Biochemist: What is the starting design, and how does it sit?

Structural biologist: It is a nanobody against a TIGR03067 domain-containing protein from a Planctomycetaceae bacterium.

The target is: MRVLTTAVVAGLLLAGSAFGEDAETAIKPKKIQGTWERRIEKENLKVVVVKIITPTHLAVFHQTDSNGHHTLQGHGGTYELKGNIFTEKYEFSSNENLIGKDSVSQLKLVGDELHQTWIDNGRPRATEVWTRVKSPKRD

The starting binder is: EVQLQASGGGLVQAGGSLRLSCAASRSVLWIYESGWYRQAPGKQRELVASIDIVLDTNYPDSVKGRFAISRDNAENTVYLQMNSLKPEDTAVYYCNTRIHVSLRFWGQGTQVTVSS

This is the structural model for those sequences.
Amino acid sequence: MRVLTTAVVAGLLLAGSAFGEDAETAIKPKKIQGTWERRIEKENLKVVVVKIITPTHLAVFHQTDSNGHHTLQGHGGTYELKGNIFTEKYEFSSNENLIGKDSVSQLKLVGDELHQTWIDNGRPRATEVWTRVKSPKRD
Amino acid sequence: EVQLQASGGGLVQAGGSLRLSCAASRSVLWIYESGWYRQAPGKQRELVASIDIVLDTNYPDSVKGRFAISRDNAENTVYLQMNSLKPEDTAVYYCNTRIHVSLRFWGQGTQVTVSS
């Protein structure tokens, strides 16, 4: 007993066209590798943060000069990149309480900028914008 | 483990001033964000002041212009200067330091009581 054939040709349109192009866009791991920096300069404050991403590890260094007082701090470890979700897994740090912690962010590449939006308890918190540090020109 | 010790609370008349201190028990070599929060009985804890790694500050309108947060990285201490105090500022004040997005520490509260 067959009543009706509901043969609808569906699924010719890709779901990606319905979502736009900025959210949930996968990033190839090679694209985020390299050296990234953030710089902030005010009259009595200079902050330079460098993030170095290798195929297996990341390292971050915070250099702060404030009212003549200089500090250097750092942390790093391994990471996972799934789609555009980036998980940093800390294995070394100038602050021992960070060792063994994870942090999650959503990444977006915009030209030479890496936009990193931190996720805390499932909610976006802050976006940090990193600029790629380019290698010297070679022949 | 980093521990935060808040101090400087007390009883003060309206219009008066207090300075709160939040000292870390060991060197906190980098600080993502520090803040002061307050909680009155039966109320939720609310932000009173915050300061980030680049010393930018943020205040709710209820205290803007009266309260000032500052940080001494060499002393691992965050301060809250409270001026022109009002009875509605009466609360337990808590300090908080976030040294990374994933790592936050809270201090014990210090009572501030503002009499009319």

Numbering is sequential along each chain, not an antibody scheme. All structures and outcomes are computed, so experiments might disagree.

The binder's CDR1 puts Trp30 against target His62 and Gln73. CDR2 covers target Ile40 and Leu45 and forms a salt bridge with Lys42. CDR3 lies across target Tyr90, Leu98 and Trp118.

Biochemist: What would you expect from Val101Pro with Ser102Thr, in CDR3?

Structural biologist: Probably stronger predicted binding, so this mutant becomes the parent. Pro101 keeps valine's contact with target Trp118 and adds a backbone hydrogen bond to target Arg125. Thr102 trades serine's hydrogen bond to the target backbone for contact with Trp118, which binder His100 now touches too. Fuller cover of that indole may help, though neither mutation can be credited alone.

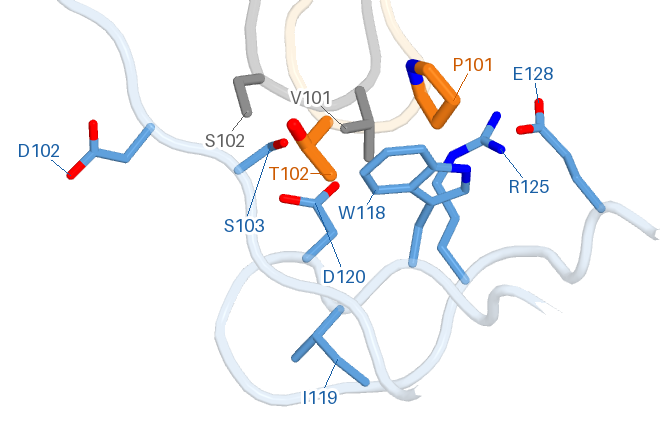
Val101Pro and Ser102Thr near target Trp118 and Arg125, with old side chains gray, new ones orange and target residues blue. The close-ups each come from a single predicted structure, whose polar contacts are dashed; only those that persist from model to model count as bonds in the text.

Biochemist: Explain what Arg26Asn in CDR1 does together with Thr102Phe.

Structural biologist: They greatly impair predicted binding, leaving no reliable pose. Asparagine cannot reproduce arginine's salt bridge to target Glu96, and phenylalanine may be too bulky beside target Trp118. Either could be responsible.

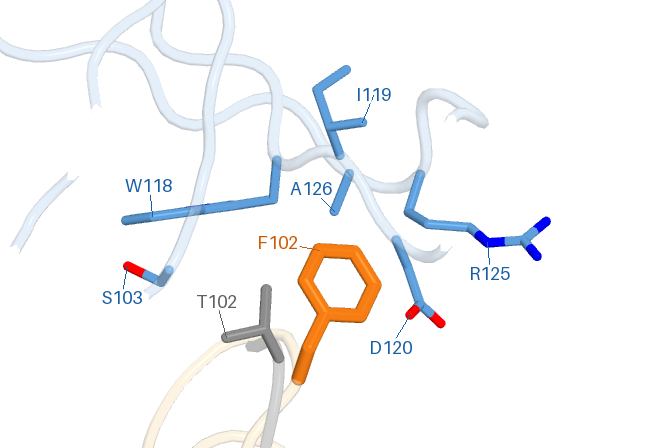
Thr102Phe near target Trp118, Ile119 and Asp120.

Biochemist: Does Pro101Glu make it bind better?

Structural biologist: No, it is predicted to bind worse, and its placement becomes uncertain. Proline lies against target Trp118, and a carboxylate probably suits that aromatic surface poorly, especially with target Glu128 nearby.

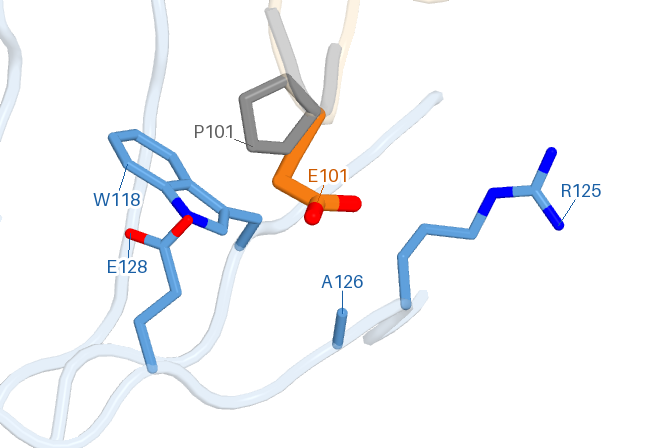
Pro101Glu near target Trp118, Arg125 and Glu128.

Biochemist: What would you expect from His100Lys?

Structural biologist: Roughly unchanged predicted binding, so the parent stays. Histidine hydrogen-bonds to target Tyr90. Lysine still touches Tyr90 and Trp118, and reaches target His75 and Glu88 for a hydrogen bond and a salt bridge. However, it approaches target Lys51, and the binder loses salt bridges to target Asp120 and Arg125. The gains and losses may cancel.

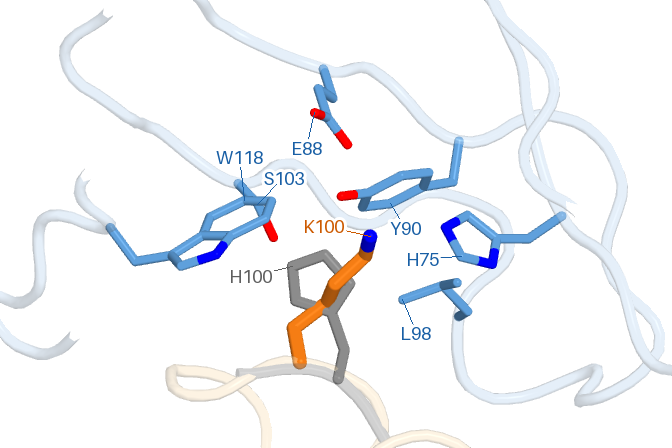
His100Lys among target His75, Glu88, Tyr90 and Trp118.

Biochemist: Explain what Trp30Phe does in CDR1.

Structural biologist: It enhances predicted binding and is carried forward. Tryptophan rests against target His62 and Gln73, whereas phenylalanine holds no consistent contact here, and binder Ile31 takes over at His62. The smaller ring may let the loop settle differently, but the contacts don't clearly explain the gain.

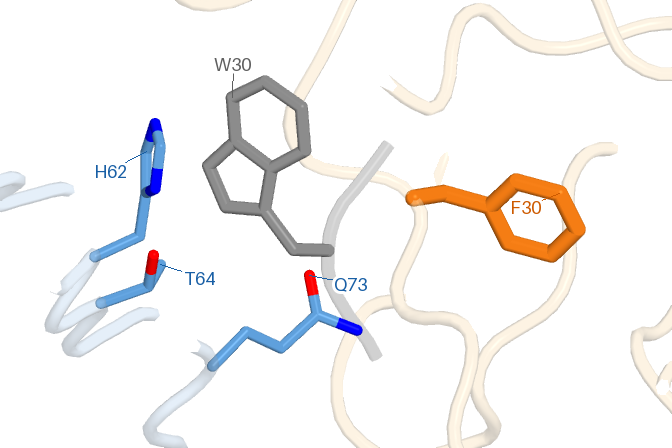
Trp30Phe near target His62, Thr64 and Gln73.

Biochemist: Does Ile53Phe, in CDR2, improve binding?

Structural biologist: Yes, predicted binding goes up, giving a new parent. Isoleucine touches only target Val47, while phenylalanine spans Val47, Val49 and His62, plausibly covering more of this largely nonpolar strand surface. CDR1 also shifts: binder Phe30 meets His62, and binder Leu29 moves toward target Ser94 and Asn95.

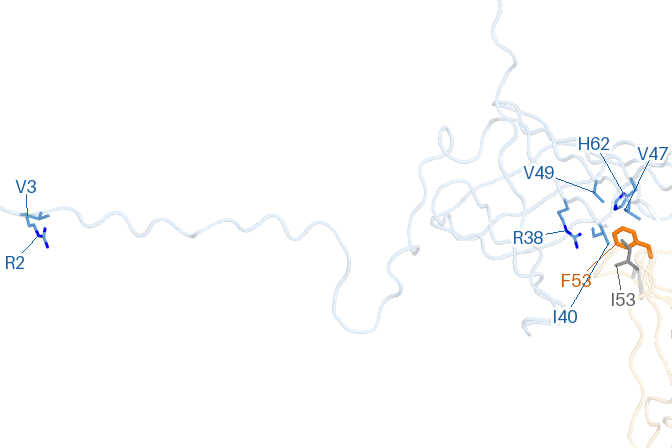
Ile53Phe beside target Val47, Val49 and His62.

Biochemist: What would you expect from Leu29Phe with Thr102Tyr?

Structural biologist: Much weaker predicted binding, with no dependable pose. In the parent, Leu29 touches target Ser94 and Thr102 touches target Trp118. Both mutants with an aromatic at 102 fare badly, suggesting limited room, although each carries a second mutation.

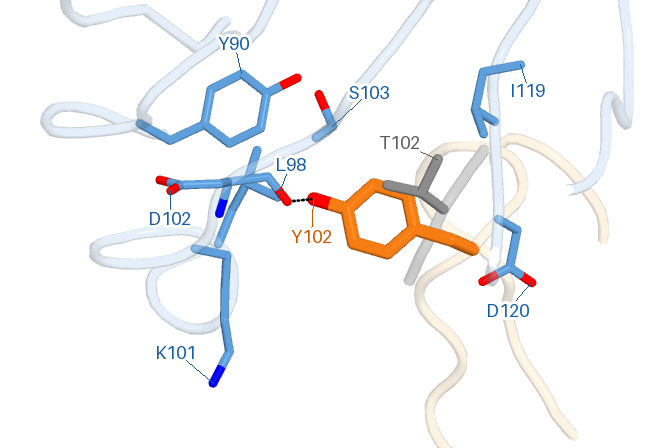
Thr102Tyr near target Tyr90, Leu98 and Asp120.

Biochemist: Explain what Ile99Met and Leu103Tyr do together in CDR3.

Structural biologist: They sharply impair predicted binding. Methionine keeps target Asn95 and Asn97 but loses isoleucine's contact with Leu98. Tyrosine retains leucine's contacts with target Leu98 and Lys101 and adds a hydrogen bond to the target backbone. Binder Leu29 leaves target Ser94 and Asn95, but other polar contacts appear, so the size of the drop is unexplained.

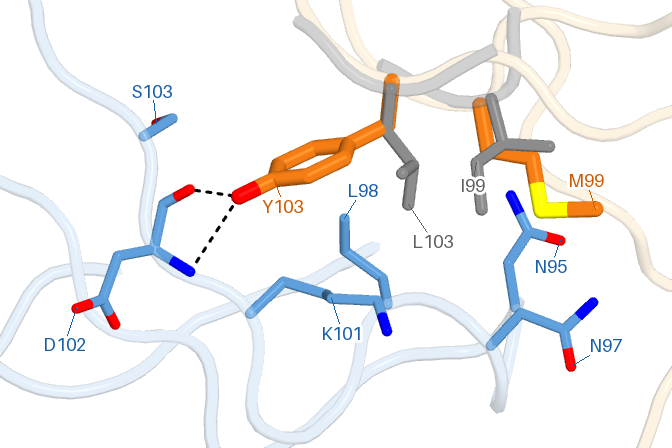
Ile99Met and Leu103Tyr near target Asn95, Asn97, Leu98 and Lys101.

Biochemist: Does Phe30Gly with Leu55Gly make it bind better?

Structural biologist: No, it is predicted to bind far worse. Position 30 loses target His62, Gln73 and Asn95, while position 55 gives up target Leu45 and only grazes Lys42. Glycines remove nonpolar surface and probably loosen both loops, though their separate costs are unknown.

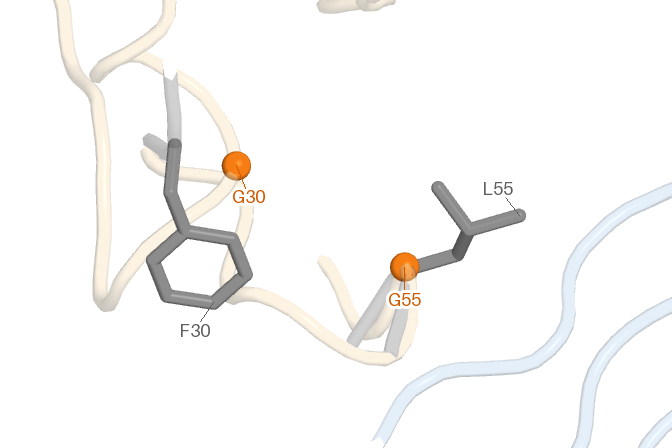
Phe30Gly and Leu55Gly, with the old binder laid onto the new pose and no target residue close enough to draw.

Biochemist: What would you expect from Leu103Ile alone?

Structural biologist: Likely weaker binding, by the prediction. Isoleucine keeps target Lys101 but loses target Leu98, and binder Leu29 loses its backbone hydrogen bond to target Asn95. Branching nearer the backbone may fit this spot less well.

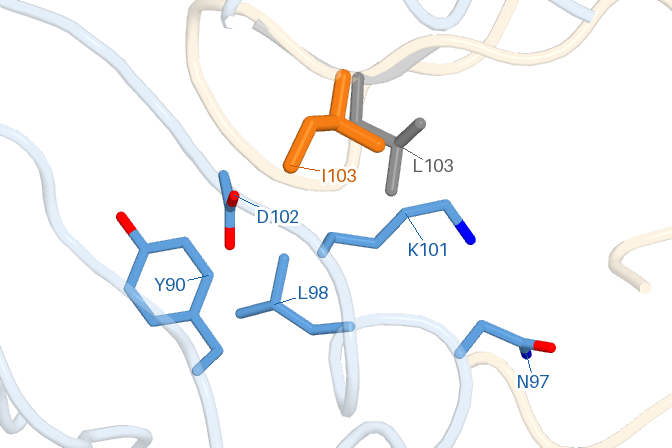
Leu103Ile near target Leu98 and Lys101.

Biochemist: Explain what Leu29Ile with Arg98Tyr does.

Structural biologist: Predicted binding stays about level, and neither is kept. Isoleucine preserves the contacts with target Ser94 and Asn95 but drops a backbone hydrogen bond to Gln73. Tyrosine gives up arginine's salt bridge to target Asp120, yet replaces a like-charge encounter with target Arg125 by a hydrogen bond, perhaps an even trade.

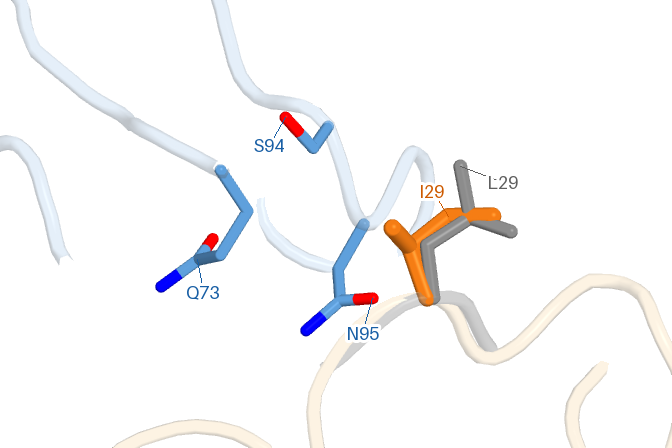
Leu29Ile near target Gln73, Ser94 and Asn95.

Biochemist: Does Phe30Tyr with Ile99Thr improve binding?

Structural biologist: No, predicted binding falls. Tyrosine keeps phenylalanine's contacts and adds a hydrogen bond to target His62. Threonine hydrogen-bonds to target Asn97 but loses isoleucine's packing against Asn95, Asn97 and Leu98. That loss may outweigh the new bonds, though neither mutation is isolated.

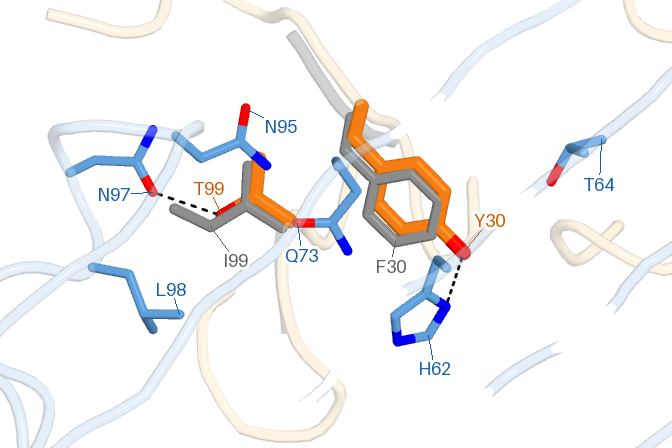
Phe30Tyr and Ile99Thr near target His62, Gln73, Asn97 and Leu98.

Biochemist: What would you expect from Leu29Lys with Arg104Glu, in CDR3?

Structural biologist: Probably stronger predicted binding, and both join the parent. Lysine keeps leucine's contact with target Ser94 and backbone hydrogen bond to Asn95, but not the one to Gln73. Arg104 has no lasting target contact, and glutamate sits near target Asp120, a like charge. These contacts don't account for the improvement.

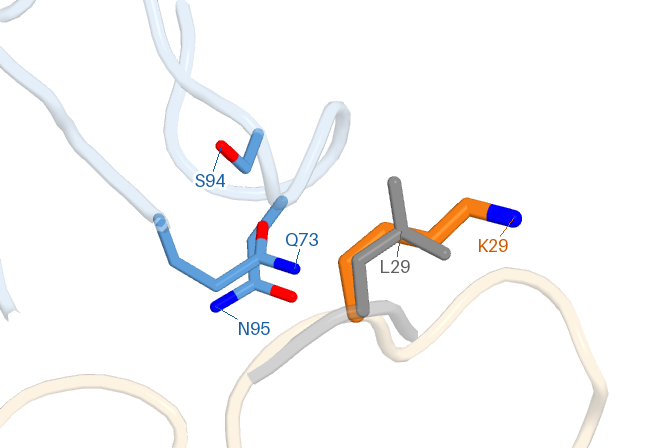
Leu29Lys near target Gln73, Ser94 and Asn95.

Biochemist: Explain what Asp56Thr does in CDR2.

Structural biologist: It leaves predicted binding essentially unchanged, so aspartate stays. The salt bridge to target Lys42 becomes a hydrogen bond, suggesting a neutral polar partner is enough there.

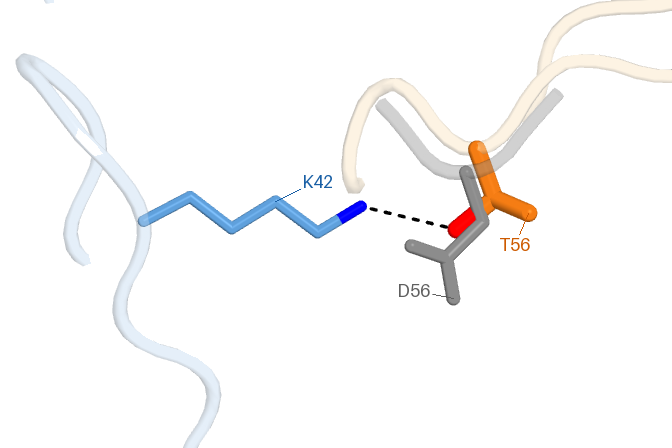
Asp56Thr beside target Lys42.

Biochemist: Does Val54Tyr with Pro101Asp make it bind better?

Structural biologist: No, predicted binding is far worse, without a trustworthy pose. Val54 fits against target Ile40 and Val47, where tyrosine may be too large. Aspartate again puts an acid by target Trp118, as glutamate does. Either or both could be at fault.

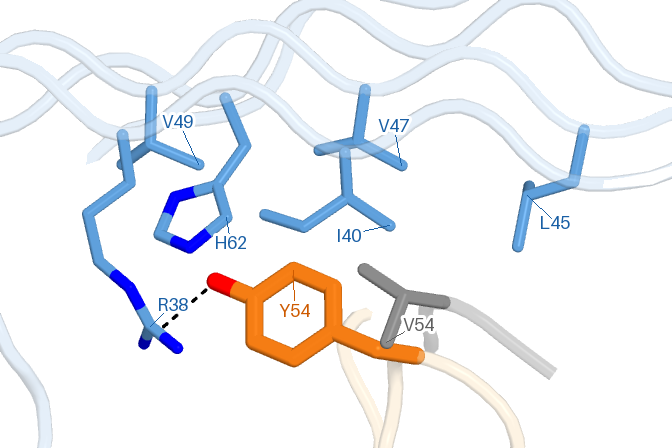
Val54Tyr near target Ile40, Leu45 and Val47.

Biochemist: What would you expect from Pro101Tyr?

Structural biologist: Roughly unchanged predicted binding, so proline stays. Tyrosine keeps target Trp118 and extends to Ala126 and Glu128, while binder Tyr32 switches its hydrogen bond from target Glu128 to His62. This position seems to tolerate bulk better than negative charge.

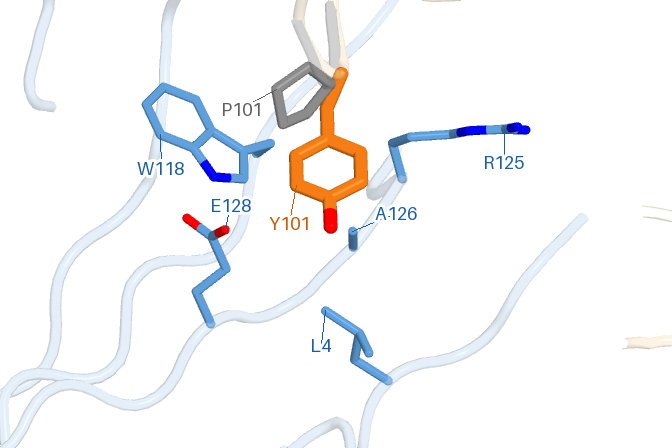
Pro101Tyr near target Trp118, Ala126 and Glu128.

Biochemist: Which design is best overall?

Structural biologist: The one carrying Leu29Lys, Trp30Phe, Ile53Phe, Val101Pro, Ser102Thr and Arg104Glu. It is predicted to bind far better than the start, with a confidently modelled interface.

Its sequence is: EVQLQASGGGLVQAGGSLRLSCAASRSVKFIYESGWYRQAPGKQRELVASIDFVLDTNYPDSVKGRFAISRDNAENTVYLQMNSLKPEDTAVYYCNTRIHPTLEFWGQGTQVTVSS

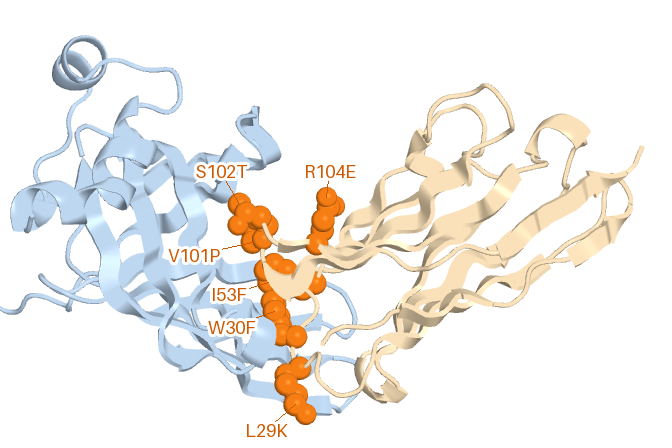
The final complex, with the target pale blue, the binder pale orange and side chains that differ from the start as orange spheres.

Biochemist: So what does this target want from a binder?

Structural biologist: The predictions favor nonpolar cover of its strands: phenylalanine at binder position 53 over target Val47, Val49 and His62, phenylalanine at 30 by His62 and Gln73, and aliphatic residues at 54 and 55. In CDR3, they favor His100, an uncharged 101 such as proline and a small Thr102 around target Trp118, with Ile99 and Leu103 against the target's Asn95 to Leu98 stretch. Binder Glu33, Asp56 and Arg98 supply salt bridges, though the last two appear replaceable.

They disfavor glutamate at 101 and isoleucine at 103. On the weaker evidence of paired mutations, they also disfavor aspartate at 101, aromatics at 102 or 54, and glycines at 30 and 55. Extra hydrogen bonds do not reliably improve predicted binding, particularly when nonpolar contact is lost.